The target is a carboxypeptidase regulatory-like domain-containing protein from Bremerella.

Target sequence: MLNRPVESCLGLTKSAGTLLLLMSLVAAAGCGNENESIVRGKVTYQGKNLTGGTILFNPIDETQPSAHAAIHSDGSYEIKAIAGENKVIINWYSEVDPTLEPGDPGYTIPKPLIPSKYSNIDTTPLVRTVEKQETVIDFALD

Starting binder sequence: EIRILFASGGDVSMEDVKYIYKVFKEFLKLFEKREIEVQVNINFEEDGSLSINIFMESPKKGKLSGSYPIDRVDKKLLEEAVDKARKKFLQ

Folding the sequences together gives this model.
């Protein structure tokens, strides 16, 4: 079994042509990235739910895509992430007036609402294993 | 839609913020006609380093993101980070 099941979940038993055809029918059940898994959870900072922001799952396996999702006003999120080990980044910033640019009268530089280490891939302490089955992963930030 | 977000946990000059803004505004011009969403988050850290996170979503490529930290606000370091981002997001 040296080849990955890249042919979209096709079976590898070539000695049985009839069986091969049946295995191709099974492959249709796994549309999309076969390593994707649904992750749900809540994000808190110092015991309080986040009310916005974004969460990103970056697989340690560099050949797999990152995923990101919004964090809802109740602190919950749902994301389709790649199974396996992921570094996680969480961003949450003070609101900005979208009509202003740096240097405009009234422009203020937004402040991070959580420690900046969580928002940087090189410093984040958040490493989680995403399971193949749907899982719940909560983040309690300090 | 195309956005640039700055945040600072410490003191940072508006001059530095304006400079970085112009750099990424130029970078983002490459996406204006592509019907994609791109957001650049730039955080000025207390130690003087810069955290740069770019998120993109498009019909063709789906969701894509990258992180490009640099040790300080410096023209060469910034140009290197932008070049890495260009290679990832425009392929």

All structures and binding changes here come from a computational model that evaluates predicted interfaces, and none is measured.

The first trial makes the replacement L5I in the binder's first strand, where leucine rests against target Y93 and P110. Computed binding is essentially unchanged, and the starting design remains the incumbent. Isoleucine only grazes Y93, and binder M14 loses touch with target G103, suggesting some tolerance for looser packing here.

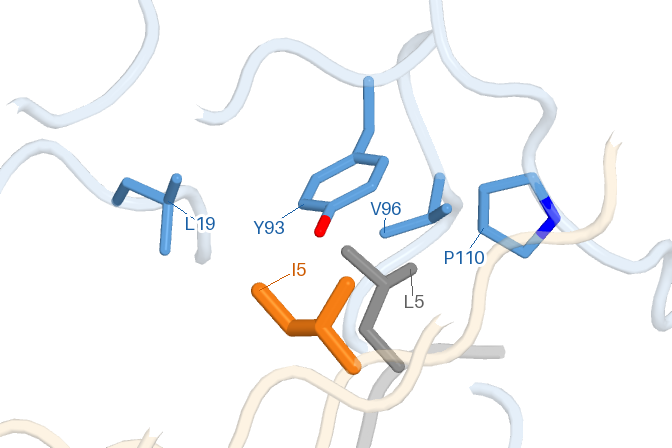
L5I near target Y93 and P110, with the old side chain in gray, the new one in orange and target residues in blue. The close-ups each come from a single predicted structure, whose polar contacts are dashed; the text counts only contacts that most of the models share.

V17G removes a side chain in the first helix that contacts target P102 and I109. The variant ranks level with the incumbent and is not retained. Glycine scarcely reaches either residue, but the pose shifts, bringing binder F6 against target I109 and binder K63 against target P65. These contacts may offset the loss.

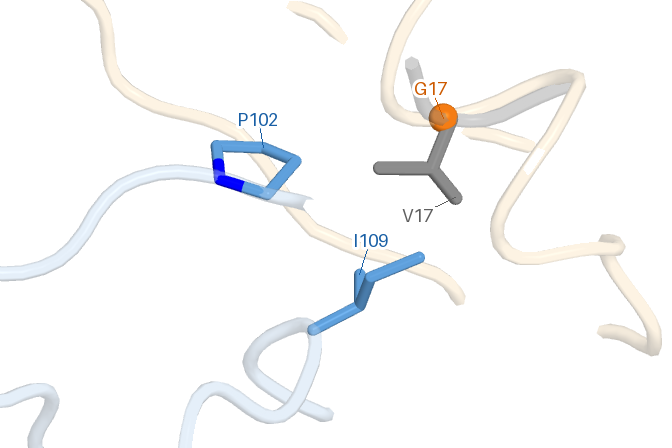
V17G with target P102 and I109.

E45K reverses the charge of a second-strand residue that just brushes target S116. Predicted affinity decreases, so the incumbent stands. The model cannot place this variant reliably, which leaves no contacts to explain the result.

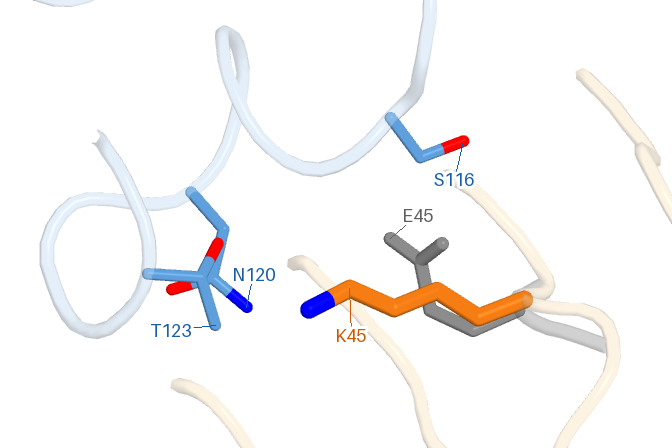
E45K laid onto the earlier design's pose, with target S116, N120 and T123.

In the first helix, M14F replaces a methionine lying against target P102, G103, Y107 and I109. The variant ranks lower and is dropped. Its binding pose is uncertain, although a rigid ring may fit this loop surface less readily than flexible methionine.

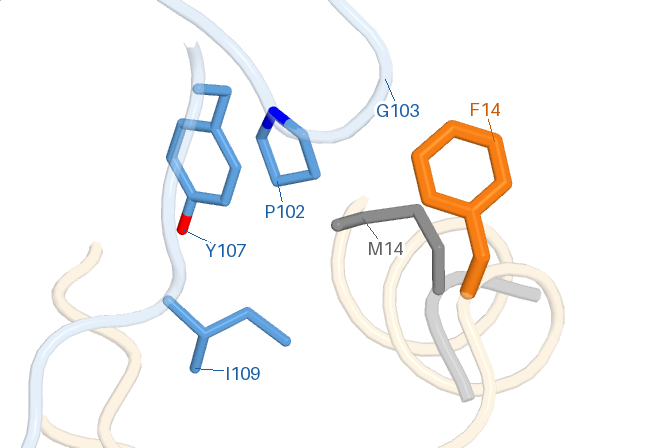
M14F laid onto the earlier design's pose, with target P102, G103, Y107 and I109.

The next trial combines E45M with F55L. The glutamate has only its faint contact with target S116, while the phenylalanine, in the third strand, sits against target L56 and H68. Computed binding goes up sharply, and the double variant becomes the incumbent. M45 lies against target S116 and N120, and L55 adds target T54 to the earlier contacts. Binder N53 reaches target L56, binder S51 hydrogen-bonds to the backbone of target S119, and the backbone of binder M56 bonds to target H68. An uncharged chain at 45 and a smaller one at 55 may let the sheet settle more closely, but neither replacement can be credited alone.

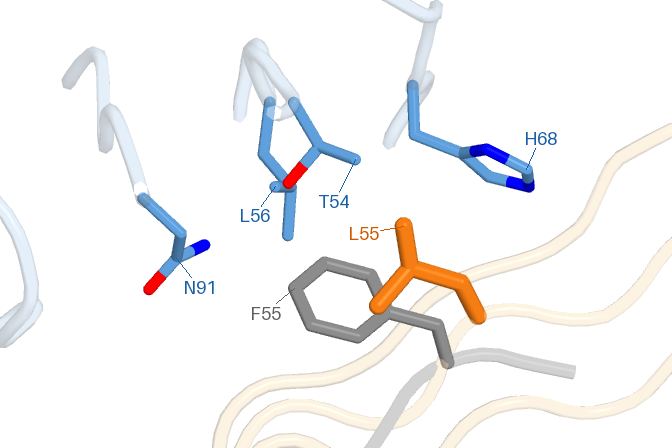
F55L with target T54, L56, H68 and N91.

L5W puts a large aromatic group in place of the leucine, which now contacts target Y93. The predicted effect is negative, and leucine stays. Tryptophan meets target V96 instead, and the bond from binder M56 to target H68 disappears. Since isoleucine is tolerated, the added bulk probably disturbs how the sheet sits.

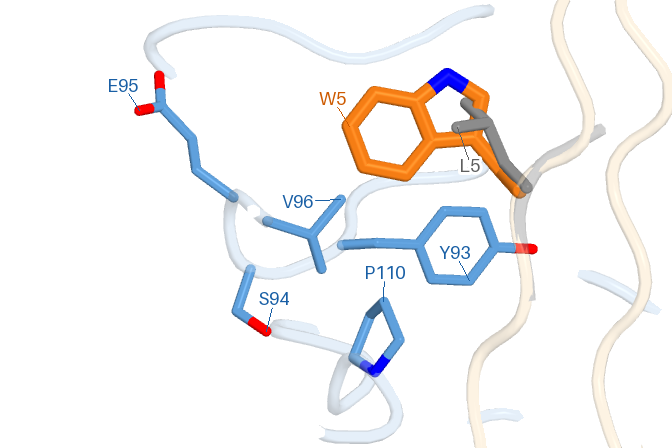
L5W with target Y93, V96 and P110.

S51R lengthens a third-strand residue that touches target N120 and hydrogen-bonds to the backbone of target S119. Computed binding goes down, and the replacement is discarded. Arginine keeps the N120 contact and forms a salt bridge with target D122, but gives up the S119 bond. Binder N53 also loses target L56, and binder M56 and S65 lose their links to target H68. The charge pair apparently cannot repay the close fit that serine allows.

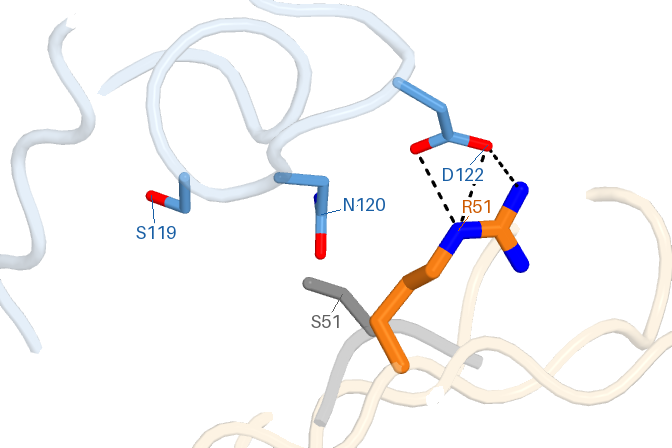
S51R with target S119, N120 and D122.

In the fourth strand, P69S replaces a proline resting on target I121 and D122. Predicted affinity increases, making this variant the incumbent. Serine hydrogen-bonds to target N120 and D122, plausibly because it offers the donors that proline lacks. Elsewhere, binder S67 bonds to target N58 and binder V12 meets target I109, while binder M14 loses target G103.

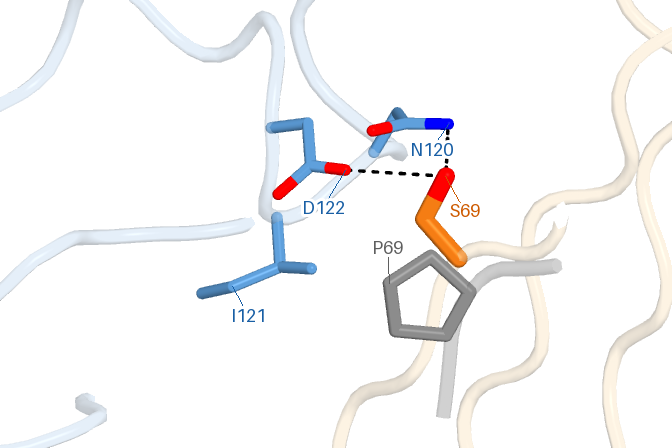
P69S with target N120, I121 and D122.

E35D shortens a loop residue that has no persistent contact with the target. The predicted effect is neutral, and the incumbent is kept. Aspartate preserves the charge and likewise makes no lasting contact.

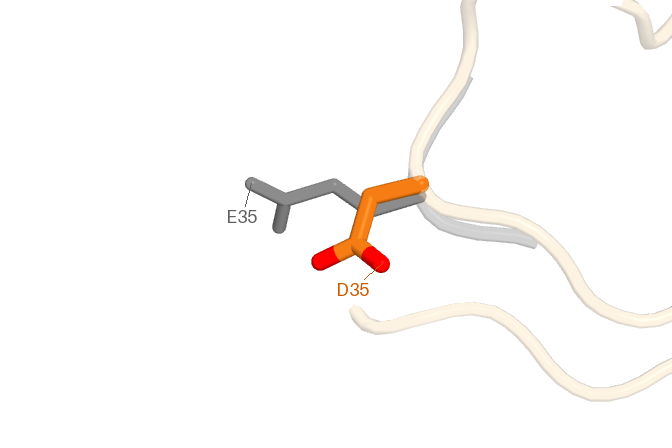
E35D, with no target residue close enough to be drawn.

F6I exchanges a first-strand ring that contacts target P102 for a smaller, branched side chain. This variant ranks higher and takes over as the incumbent. Isoleucine only skims target Y107, I109 and P110, but binder L5 gains contact with target Y93 and P110, and binder A7 with P110. The benefit therefore seems indirect, with the smaller residue letting its neighbors approach the target.

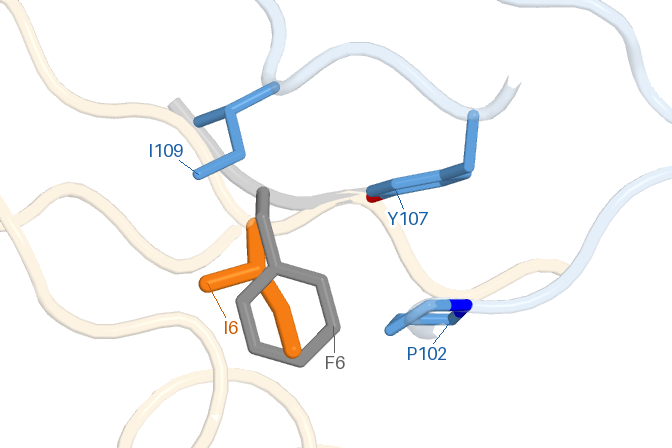
F6I with target P102, Y107 and I109.

A7L and Y21R are tested together. The first-strand alanine touches target Y93 and P110, while the first-helix tyrosine lies against target E101 and P102 and hydrogen-bonds to E101. Predicted affinity decreases steeply, and neither replacement is kept. L7 has the same partners as alanine, whereas R21 retains only P102 and forms no salt bridge with E101. Binder V12, M14 and N41 lose target I109, G103 and Y93, respectively. Crowding at 7, loss of the tyrosine's bond, or both could be responsible.

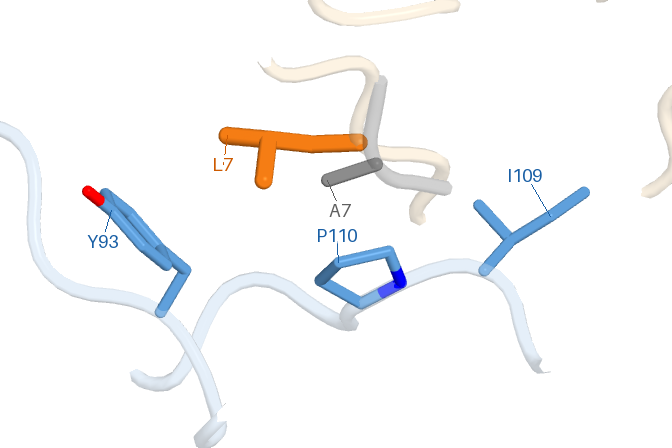
A7L with target Y93, I109 and P110.

V12F enlarges a loop residue that contacts target I109. Computed binding holds steady, so valine is retained. Phenylalanine still meets I109, and binder S8 joins it, but binder M14 loses target P102, G103 and I109. The ring appears to trade one set of contacts for another.

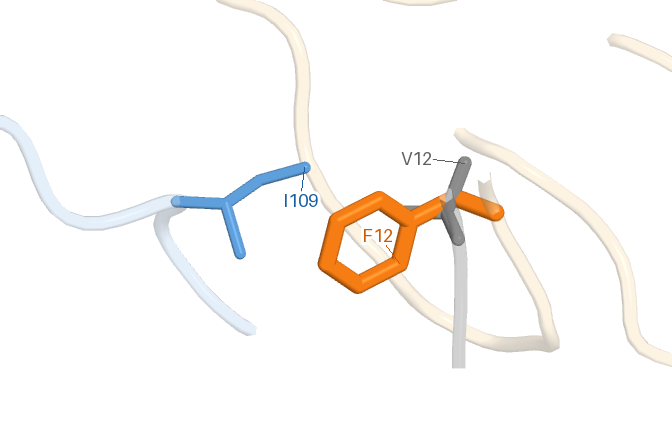
V12F with target I109.

K60E reverses the charge of a loop residue with no stable target partner. The variant ranks alongside the incumbent and is not adopted. Glutamate finds no partner either, which likely explains why the charge matters little.

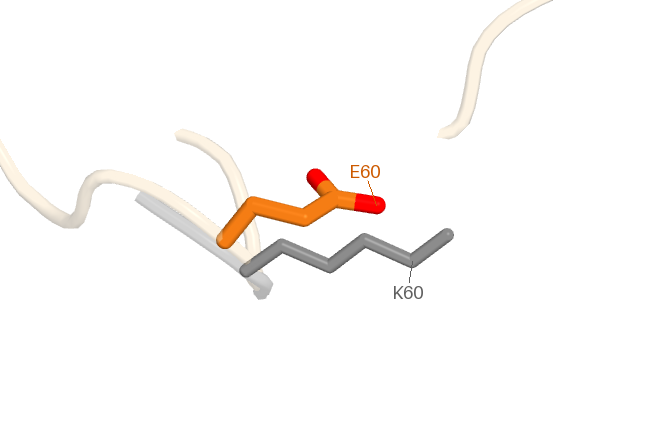
K60E, with no target residue close enough to be drawn.

Y68L replaces a fourth-strand tyrosine in marginal contact with target I121. The predicted effect is negative, and tyrosine stays. The pose shifts, with leucine meeting T18, L19 and L22 in a hydrophobic stretch near the target's N-terminus, and binder F27 and I54 meeting target M23. Binder N53 trades its contact with target L56 for a hydrogen bond to target N91, and binder N43 loses its bond to target S119. The new hydrophobic contacts seem not to compensate for disturbing the main interface.

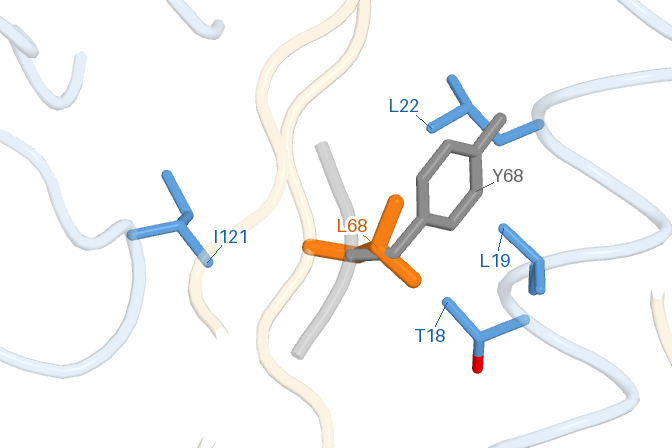
Y68L with the old binder laid onto the new pose, showing target T18, L19, L22 and I121.

In the second strand, N43L replaces an asparagine that touches target Y93 and hydrogen-bonds to target S116 and S119. Predicted affinity is about the same, leaving the incumbent in place. Leucine lies against target Y93, P112 and S116, so nonpolar contact may make up for the lost bonds.

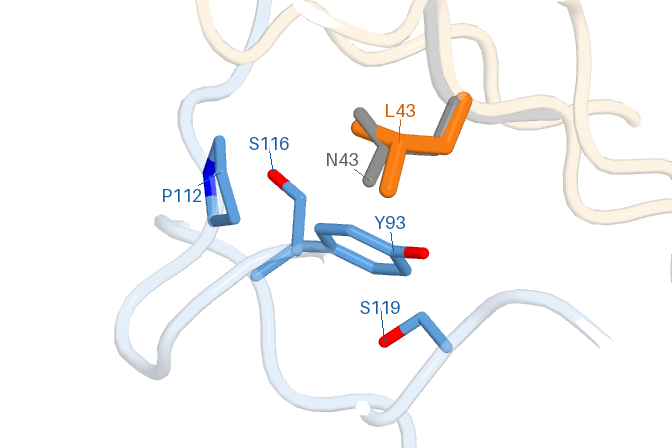
N43L with target Y93, P112, S116 and S119.

S69E introduces a negative charge where serine hydrogen-bonds to target N120 and touches target D122. The variant ranks lower and is set aside. Glutamate keeps the N120 bond but brings its carboxylate close to that of D122, a likely source of repulsion. Binder V12, N43 and S65 also lose their links to target I109, S119 and L56, respectively.

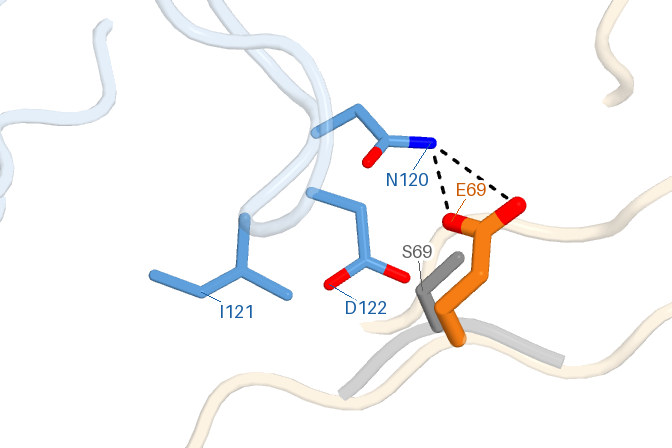
S69E with target N120, I121 and D122.

The best design overall carries F6I, E45M, F55L and P69S. It ranks far higher than the starting binder, and its interface is predicted with confidence.

Final binder sequence: EIRILIASGGDVSMEDVKYIYKVFKEFLKLFEKREIEVQVNINFMEDGSLSINILMESPKKGKLSGSYSIDRVDKKLLEEAVDKARKKFLQ

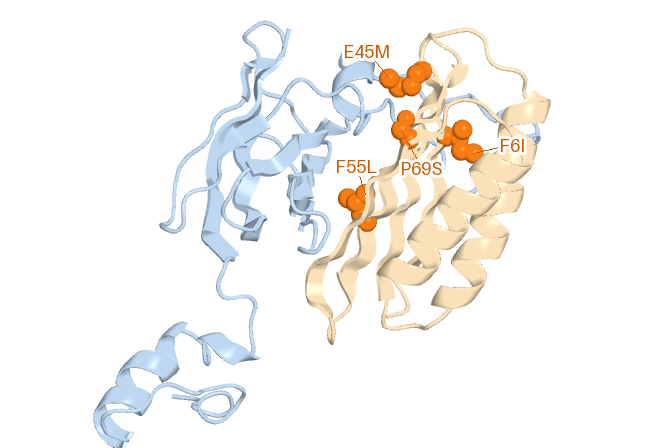
The final complex, with the target in pale blue, the binder in pale orange and side chains that differ from the start as orange spheres.

Against the target's loop surface from Y93 to P110, the predictions favor nonpolar side chains of modest size: leucine at binder position 5, isoleucine at 6 and methionine at 14. Binder A7 and Y21 are best kept, since replacing them together is costly in the model. Y21 and K25 engage target E101, and the backbone of binder S8 bonds to target P110, although the K25 and S8 interactions are not tested directly.

Along the binder's sheet, the predictions favor M45 paired with L55, the former against target S116 and N120 and the latter against target T54, L56 and H68. Small hydrogen-bonding residues suit binder positions 51 and 69, facing target S119, N120 and D122. Position 43 accepts asparagine or leucine, and the replacements at 12, 17, 35 and 60 make little computed difference. The predictions argue against tryptophan at 5, phenylalanine at 14, lysine at 45, arginine at 51, leucine at 68 and a negative charge at 69 beside target D122.